# Mutating a nanobody against a Rhizobium stabilization protein

Our target was the stabilization protein from Rhizobium, or possibly one domain of it.

Target sequence: MKIRLTKRSAQQIETILEFIRDSSPTGASNVAARLDAVLTLLKEQPGAGRQTDIPTVRRLAITPYPYVLFYRLTESEVVILRVLHTSRRKAAG

Starting nanobody, numbered sequentially along the chain: EVQLVESGGGLVQPGGSLRLSCAASGRTFSVLTMAWFRQAPGQEREFVAGIRALNGNPLYADSVRGRFTNSRDNSKNTLYLQMNSLRAEDTAVYYCAAAYILVSNIERSPGEYEYWGQGTLVTVSS

Backbone model:
């Protein structure tokens, strides 16, 4: 299964990592490593996320960090739509 | 969008060294998986080295392992290829390529990359 980002999700990830990097370069590296592990999981187990109210969209927490990943699952790929801070997830929900 | 510009090519003797640079525009450099490909006359583009987004782990073609080092500098939005112990067989146009594909394994097929530079010529000759 192929993983792809949208422009939006790519920008969201970069913004998150830049924000953390300003105060903790090591922290940014750890979050990047965890995000990579989550994407590796989704490549192998694309159904691992929870179903949302939108039928083709699933979500997966980036534990232990306060971020949630939203993705669309198609027959051929996983499209990462958004990566949001958990407080913003509550506001969107 | 993302634009890639290679530099650092030139003429070098066998056993010599060169360092190639690939400057990337845009604000999403750290989430790009990037790779170097090369193409000799009459040949298809072949994978040389890649570097994964986020984690930065490099991967190398067997023909260059131990001689080439692929690295990235996120503060300068630049990918580097240090080429040591150069051989005549390394003569080619070298291309930088990138994609927003976040994978655990770096893709070796040119068709998986969305953005390409114009190439820089490396000639290894006596």
């Amino acid at each position: 299964m192929k993983i792809r980002l949208t422009k939006r999700s790519a920008q969201q990830i970069e913004t998150i990592l830049e924000f953390i990097r300003d105060s903790s370069p090591t922290g940014a590296s750890n979050v990047a490593a965890r995000l990579d592990a989550v994407l590796t999981l989704l490549k192998e187990q694309p159904g691992a996320g929870r179903q949302t109210d939108i039928p083709t969209v699933r979500r997966l927490a980036i534990t232990p960090y306060p971020y949630v990943l939203f993705y669309r699952l198609t027959e051929s790929e996983v499209v990462i739509l958004r990566v949001l801070h958990t407080s913003r997830r509550k506001a969107a929900g | 969008e993302v634009q890639l510009v290679e530099s650092g090519g030139g003429l070098v003797q066998p056993g010599g060294s060169l360092r190639l640079s690939c400057a990337a525009s845009g604000r999403t450099f750290s989430v790009l998986t990037m790779a170097w490909f090369r193409q000799a006359p009459g040949q298809e583009r072949e994978f040389v080295a890649g570097i994964r987004a986020l984690n930065g782990n490099p991967l190398y073609a067997d023909s260059v392992r131990g001689r080439f080092t692929n690295s990235r500098d996120n503060s300068k939005n630049t990918l580097y290829l240090q080429m040591n112990s150069l051989r005549a067989e390394d003569t080619a146009v070298y291309y930088c390529a990138a994609a927003y594909i976040l994978v655990s394994n770096i893709e070796r097929s040119p068709g998986e990359y969305e953005y390409w530079g114009q190439g820089t010529l490396v000639t290894v000759s006596s």

Every structure and binding effect I describe was computed, and none was measured.

## Trial 1: p.Asn105Asp + p.Ile106Lys

Predicted binding with p.Asn105Asp + p.Ile106Lys improved greatly, and this variant became the incumbent, our best design so far. Neither CDR3 residue had been in steady contact before. Now Asp105 formed a salt bridge with target Lys43, while Lys106 stayed unengaged.

Nearby, binder Leu102 and Val103 gained backbone hydrogen bonds to target Ile3, a strand residue, and binder Ile101 settled against target Lys2. Binder Arg27 lost its hydrogen bond to target Thr15. The new charge pair may have helped align CDR3 with the strand, but we could not credit either mutation alone.

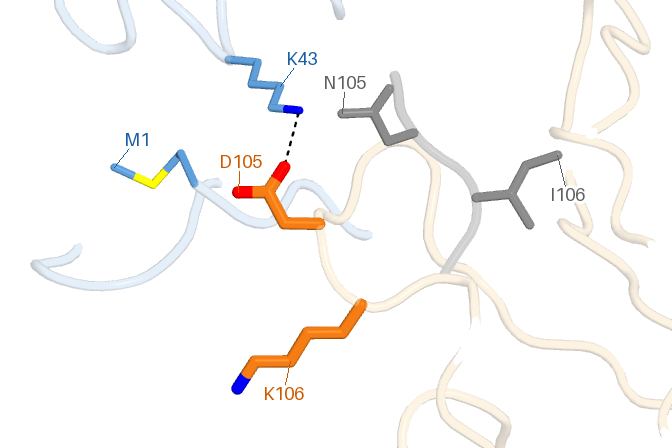
Here is p.Asn105Asp + p.Ile106Lys, with the old binder laid onto the new pose, old side chains gray, new ones orange, and target Met1 and Lys43 blue. Dashes in these pictures mark polar contacts in a single prediction; the text follows the consensus of the predictions, so the two can differ.

## Trial 2: p.Ser104Tyr

It was through p.Ser104Tyr that the binder was next modified, and its predicted affinity fell. Neither the small serine nor the bulky tyrosine made steady contact from this CDR3 position. Over in CDR1, Arg27 lost its salt bridge to target Glu18, but the local contacts offered no explanation. The incumbent kept Ser104.

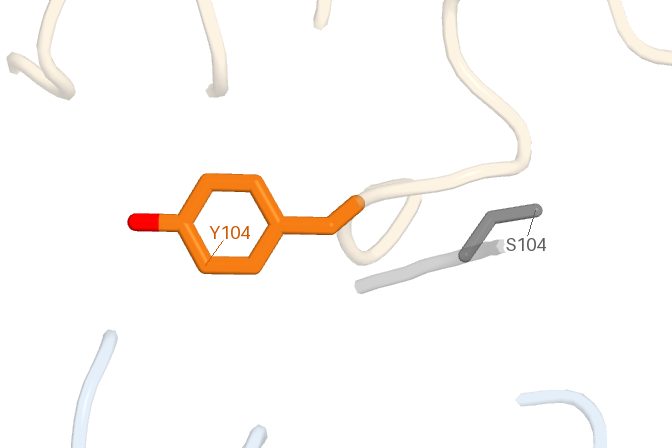
This overlay of the old binder on the new pose shows p.Ser104Tyr, with no target residue near enough to draw.

## Trial 3: p.Tyr100Leu

As a result of p.Tyr100Leu, predicted affinity was reduced, so Tyr100 stayed. In CDR3, the tyrosine had lain against target Ala10 and shared a backbone hydrogen bond with target Leu5. Leucine preserved these and even reached target Lys7. However, binder Arg27 lost its salt bridge to target Glu18, and binder Thr28 left target Gln11. Perhaps the aromatic ring helped keep CDR1 seated on that helix.

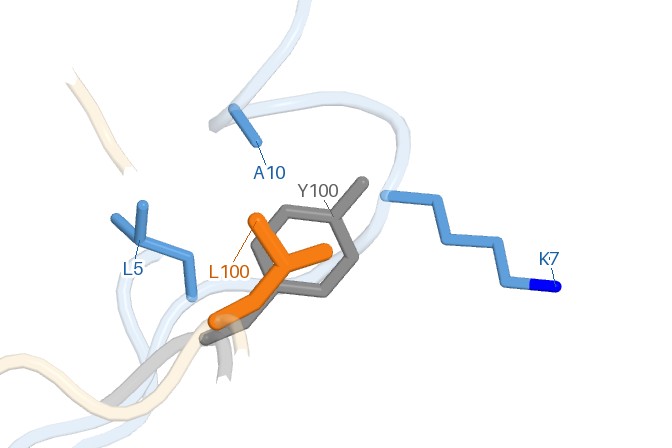
We see p.Tyr100Leu beside target Leu5, Lys7 and Ala10.

## Trial 4: p.Leu102Ala + p.Ser104Tyr

The variant p.Leu102Ala + p.Ser104Tyr gave a predicted loss of affinity and was set aside. Binder Ala102 retained the backbone bond to target Ile3 but gave up leucine's hydrophobic contacts with target Leu5 and Leu39. The new tyrosine only grazed target Lys43. In CDR1, Thr28 and Val31 parted from target Gln11 and Leu5, respectively. Since Tyr104 had already been unfavorable alone, this told us little about the alanine.

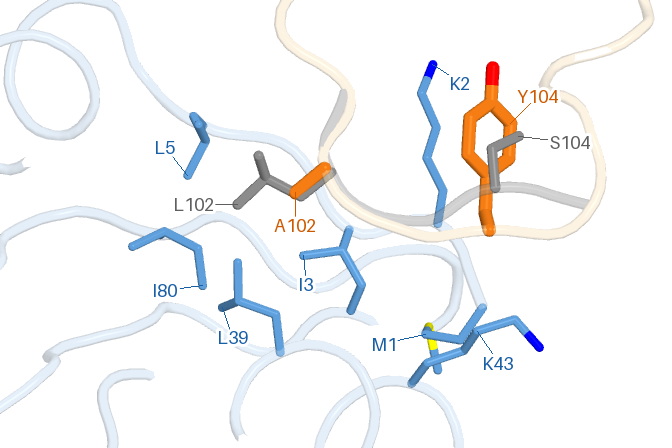
Around p.Leu102Ala + p.Ser104Tyr, the target residues drawn include Ile3, Leu5, Leu39 and Lys43.

## Trial 5: p.Leu102Ala

Modelled binding with p.Leu102Ala alone improved, and Ala102 entered the incumbent. The backbone bond to target Ile3 survived, while the side chain's partners shifted from target Leu5 and Leu39 to Ile3 and Leu39. Why might a smaller residue suit a hydrophobic patch? My inference is that a methyl group fitted more comfortably where the backbones ran so close together.

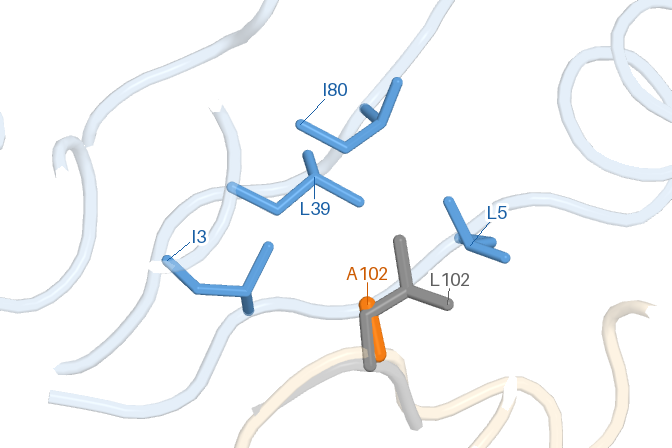
Here p.Leu102Ala appears with target Ile3, Leu5, Leu39 and Ile80.

## Trial 6: p.Ser104Tyr + p.Gly111Ser

The binder was then modified through p.Ser104Tyr + p.Gly111Ser, and its computed affinity fell sharply. Binder Ser104 had just brushed target Lys2, whereas the tyrosine lay against target Leu39 and Lys43. Those were the very partners that binder Val103 lost, suggesting that the ring displaced its neighbor. Binder Tyr100 also stopped packing against target Leu5. Position 111, further along CDR3, had no lasting contact either way. Neither mutation was kept.

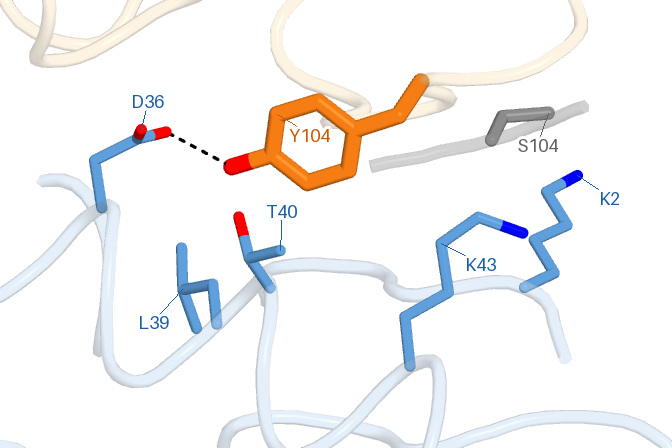
This view shows p.Ser104Tyr with target Lys2, Asp36, Leu39, Thr40 and Lys43.

## Trial 7: p.Asn57Thr + p.Ser104Tyr

As a result of p.Asn57Thr + p.Ser104Tyr, much predicted affinity was lost, and the incumbent stood. Position 57 in CDR2 remained unengaged. Binder residue 104 traded a faint touch on target Lys2 for packing against target Lys43, and binder Arg52 gained a hydrogen bond to target Thr40.

Along the strand, though, binder Ala102 and Val103 lost their backbone bonds to target Ile3, and binder Ile101 left target Lys2. The new helix contacts apparently could not make up for that.

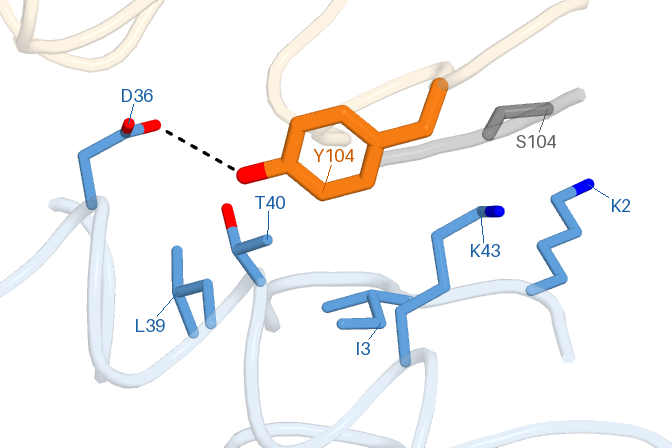
We see p.Ser104Tyr among target Lys2, Ile3, Asp36, Leu39, Thr40 and Lys43.

## Trial 8: p.Val103Asp

The variant p.Val103Asp brought a large predicted loss of affinity, so Val103 remained. This CDR3 valine had nestled among target Ile3, Leu39 and Lys43. Aspartate formed a salt bridge with that lysine, but the packing disappeared, as did the backbone bonds from binder residues 102 and 103 to target Ile3. Binder Ile101 also left target Lys2, although binder Ser30 gained a backbone hydrogen bond to target Glu14. A carboxylate is costly to bury, and this site probably needed a nonpolar surface despite the nearby positive charge.

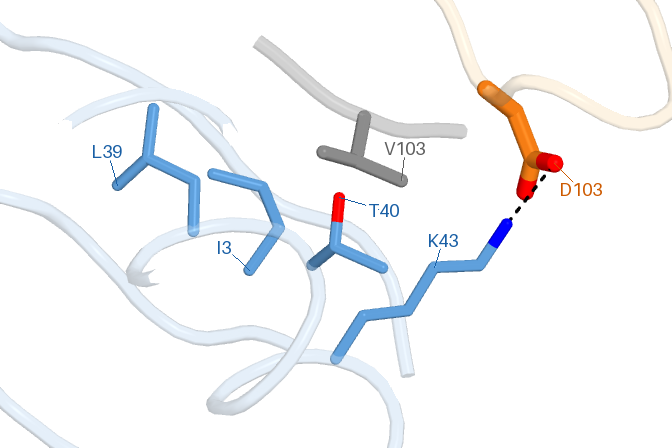
Here is p.Val103Asp with target Ile3, Leu39, Thr40 and Lys43.

## Trial 9: p.Thr28Gly + p.Asp105Gly

Predicted binding with p.Thr28Gly + p.Asp105Gly worsened greatly, and the pair was dropped. In CDR1, Thr28 had rested on target Ala10 and Gln11, whereas glycine made a backbone hydrogen bond to target Glu14. Binder Arg27 exchanged its salt bridge with target Glu18 for contact with target Gln11. In CDR3, removing Asp105 removed the bridge to target Lys43. Glycine may also have loosened both loops, and either mutation could have driven the loss.

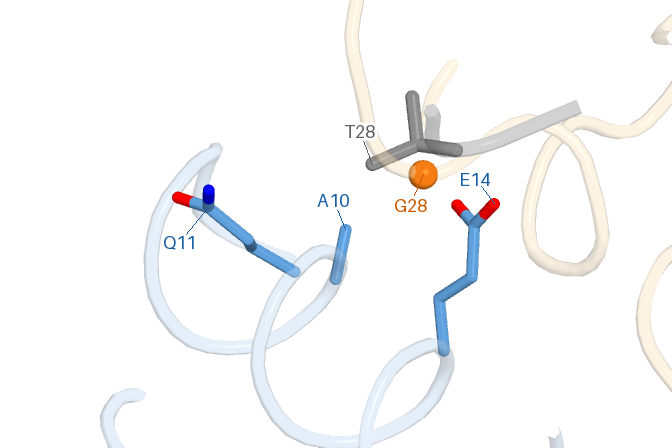
This close-up shows p.Thr28Gly beside target Ala10, Gln11 and Glu14.

## Trial 10: p.Asn55Trp + p.Ala102Pro

When the binder was modified through p.Asn55Trp + p.Ala102Pro, its expected affinity fell steeply. Asn55 in CDR2 had touched and hydrogen-bonded to target Asp36, and binder Ala102 had paired with the backbone of target Ile3. The variant could not be placed reliably on the target, so I have no new contacts to describe. Tryptophan's bulk and proline's constrained backbone were both plausible causes. The incumbent was unchanged.

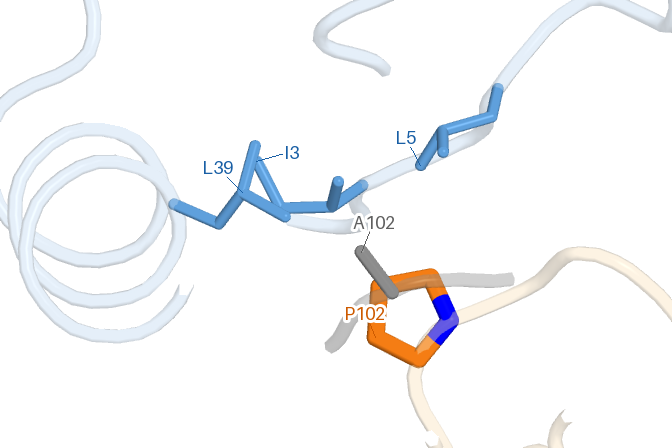
Here p.Ala102Pro is drawn with target Ile3, Leu5 and Leu39.

## Trial 11: p.Ala102Pro

As a result of p.Ala102Pro alone, a great deal of predicted affinity was lost, and alanine stayed. Proline still touched target Ile3, but without the backbone bond or the contact with target Leu39. Binder Tyr100 lost its backbone bond and packing with target Leu5, and binder Asn55 its packing with target Asp36. Binder Ser30 gained a backbone bond to target Glu14. Proline has no amide hydrogen to donate, which probably made it a poor partner for the target's strand.

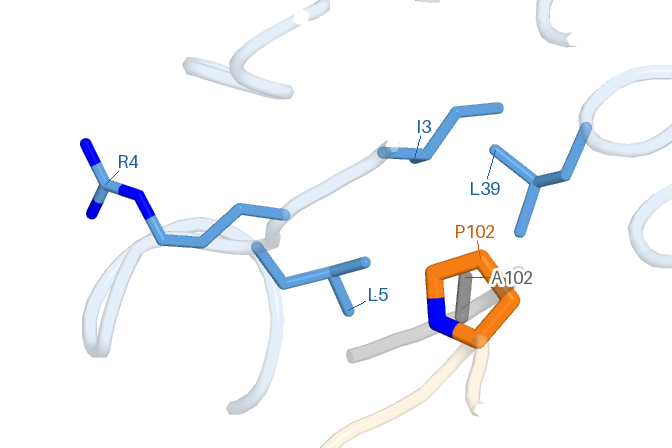
We see p.Ala102Pro alongside target Ile3, Arg4, Leu5 and Leu39.

## Trial 12: p.Met34Leu + p.Asn55Gly

The variant p.Met34Leu + p.Asn55Gly came out about level in predicted affinity and did not replace the incumbent. Neither methionine nor leucine at CDR1 position 34 engaged the target. Glycine at binder position 55 gave up the hydrogen bond and packing with target Asp36. That suggested the asparagine was dispensable, unless the leucine happened to compensate.

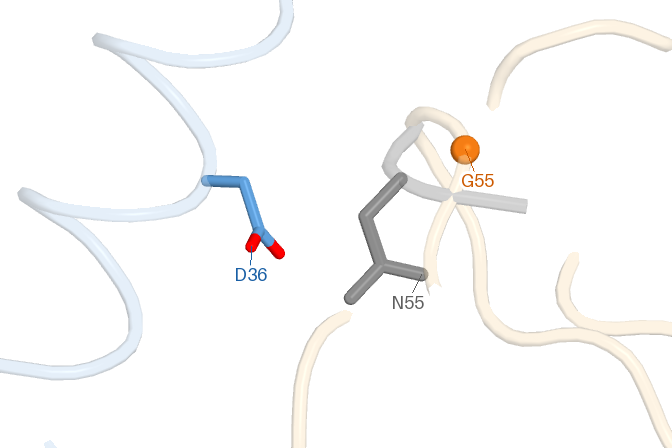
This view shows p.Asn55Gly and target Asp36.

## Trial 13: p.Asn57Thr

Computed binding with p.Asn57Thr roughly held, and the incumbent kept Asn57. Neither polar side chain made steady contact from this CDR2 position. Looking back, this pointed to Tyr104, or its combination with Thr57, as the source of the loss in trial 7.

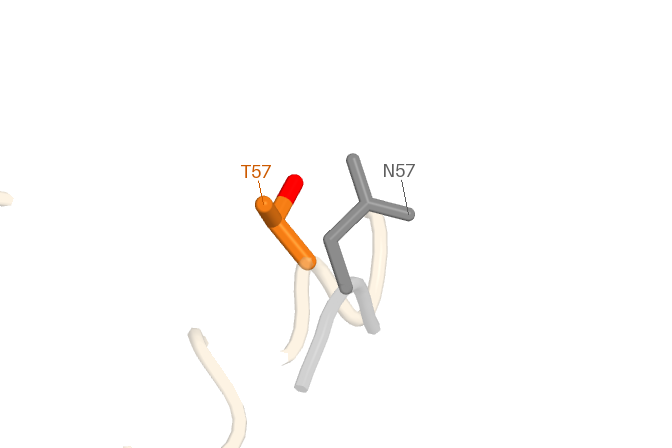
Here is p.Asn57Thr, with no target residue close enough to appear.

## Trial 14: p.Asp105Phe + p.Tyr115Trp

It was through p.Asp105Phe + p.Tyr115Trp that CDR3 changed next, and predicted affinity dropped sharply. Binder Asp105 had paired with target Lys43, while binder Tyr115 had only skimmed target Lys7. No dependable arrangement of the complex emerged. Phenylalanine cannot form a salt bridge, which may have mattered, but its effect could not be separated from the tryptophan's. Both were discarded.

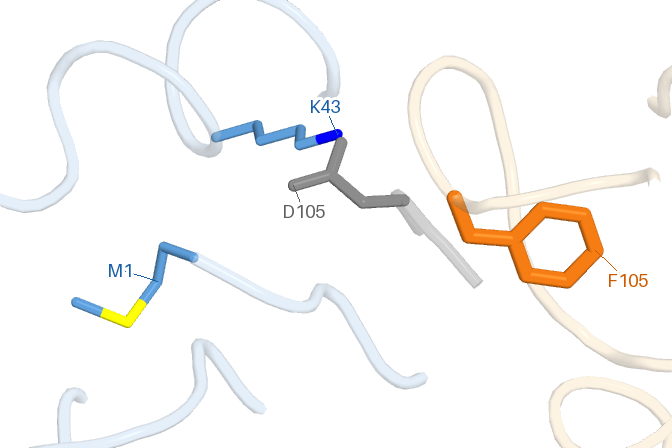
This close-up shows p.Asp105Phe with target Met1 and Lys43.

## Trial 15: p.Val31Phe + p.Tyr115Phe

As a result of p.Val31Phe + p.Tyr115Phe, modelled affinity was greatly reduced, and the incumbent stood. Val31 in CDR1 had fitted against target Ala10 and Ile13, whereas phenylalanine lay further along that helix, on Ile13, Glu14 and Leu17. Binder residue 115 lost its slight touch on target Lys7. Meanwhile, binder Val103 left target Leu39, and binder Asp105 lost its bridge to target Lys43. The larger residue at 31 may have tilted the binder, although it was never tested alone.

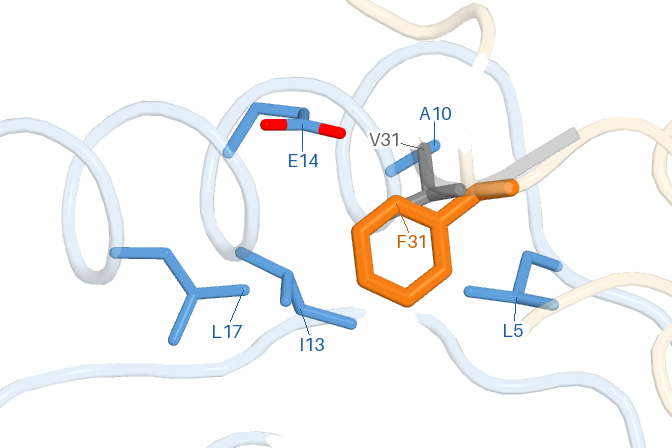
We see p.Val31Phe with target Leu5, Ala10, Ile13, Glu14 and Leu17.

## Trial 16: p.Thr28Gln + p.Val103Trp

The variant p.Thr28Gln + p.Val103Trp gave approximate parity in predicted affinity and was not carried forward. Binder Gln28 kept contact with target Ala10 but not Gln11. Binder Trp103 preserved the backbone bond to target Ile3 and the packing on target Ile3 and Lys43, while trading target Leu39 for Met1. Binder Asp105 swapped its salt bridge for a hydrogen bond to that methionine's backbone. Unlike aspartate, a large hydrophobic residue seemed acceptable at 103, perhaps because the strand pairing survived.

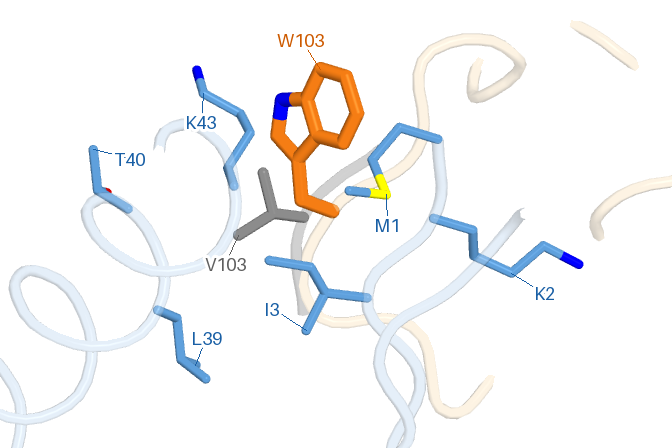
Here p.Val103Trp sits among target Met1, Lys2, Ile3, Leu39, Thr40 and Lys43.

## Trial 17: p.Asn55Arg + p.Ala99Thr

Predicted binding with p.Asn55Arg + p.Ala99Thr improved, and both mutations joined the incumbent. In CDR2, Arg55 lay against target Ala33 and Asp36, without asparagine's hydrogen bond. Its positive charge may have suited that aspartate, though no salt bridge appeared between them.

Position 99 in CDR3 had no steady contact before or after, yet its loop's contacts shifted. Binder Ile101 reached target Arg4, binder Glu112 reached target Lys2, and binder Ala102 moved its packing from target Ile3 to Leu5. The threonine might have acted indirectly, so the credit belonged to the pair.

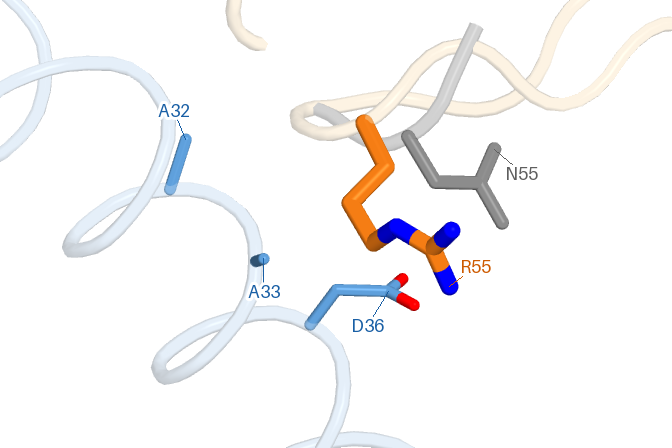
This view shows p.Asn55Arg beside target Ala32, Ala33 and Asp36.

## Trial 18: p.Ser104Tyr + p.Arg108Tyr

The binder was next modified through p.Ser104Tyr + p.Arg108Tyr, and its computed affinity fell a long way. Binder Ser104 had lightly touched target Lys2 and Lys43. Its replacement hydrogen-bonded to target Asp36 and leaned on target Leu39 and Lys43, while CDR3 position 108 remained unengaged.

Elsewhere, binder Tyr100 left target Lys7, binder Glu112 left target Lys2, and binder Glu114 lost a salt bridge to target Arg4. The local gains seemed to come at the expense of the wider loop, and neither mutation was retained.

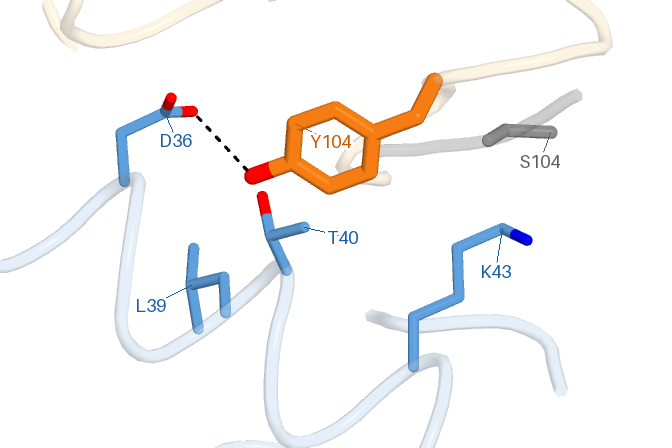
With the old binder laid onto the new pose, we see p.Ser104Tyr and target Asp36, Leu39, Thr40 and Lys43.

## Trial 19: p.Ser104Tyr

As a result of p.Ser104Tyr alone on this incumbent, predicted affinity declined, and serine stayed. The tyrosine pressed against target Lys2, which serine had only grazed. Binder Glu112 lost its contact with that lysine, and binder Glu114 again lost its bridge to target Arg4. The ring's partners varied across trials, so I suspect a general disturbance of CDR3 more than one particular clash.

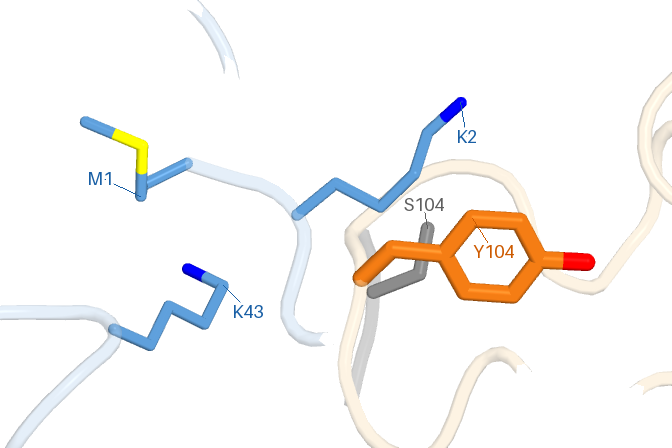
Here is p.Ser104Tyr with target Met1, Lys2 and Lys43.

## The final design: p.Asn55Arg + p.Ala99Thr + p.Leu102Ala + p.Asn105Asp + p.Ile106Lys

The best design overall came from trial 17. It was predicted to bind far better than the starting nanobody, and its interface was modelled with confidence.

Final sequence: EVQLVESGGGLVQPGGSLRLSCAASGRTFSVLTMAWFRQAPGQEREFVAGIRALRGNPLYADSVRGRFTNSRDNSKNTLYLQMNSLRAEDTAVYYCAATYIAVSDKERSPGEYEYWGQGTLVTVSS

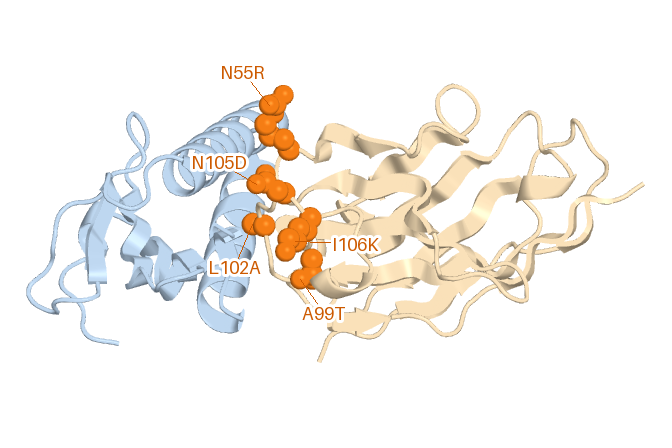
The whole final complex shows the target in pale blue, the binder in pale orange, and the side chains changed from the start as orange spheres.

So what did this target want? The predictions favored a CDR3 paired with its strand, with the backbone of binder Tyr100 bonded to target Leu5 and those of binder Ala102 and Val103 to target Ile3. They preferred tyrosine to leucine at 100, small alanine at 102, and a hydrophobic residue at 103. Acidic binder residues Asp105, Glu112 and Glu114 met target Lys43, Lys2 and Arg4, respectively, although none was tested alone.

On the helices, the favored design placed compact binder Thr28 and Val31 around target Ala10, polar binder Ser30 at target Glu14, and basic binder Arg27 at target Glu18. CDR2 surrounded target Asp36 with a salt bridge from Arg52 and packing from Leu54 and Arg55.

The predictions argued against proline at binder position 102, aspartate at 103 and tyrosine at 104. Less certainly, because those mutations came in pairs, they disfavored glycine at 28, phenylalanine at 31 and removing the acid at 105. Above all, they favored preserving the strand pairing and its surrounding contacts over adding a new contact at their expense.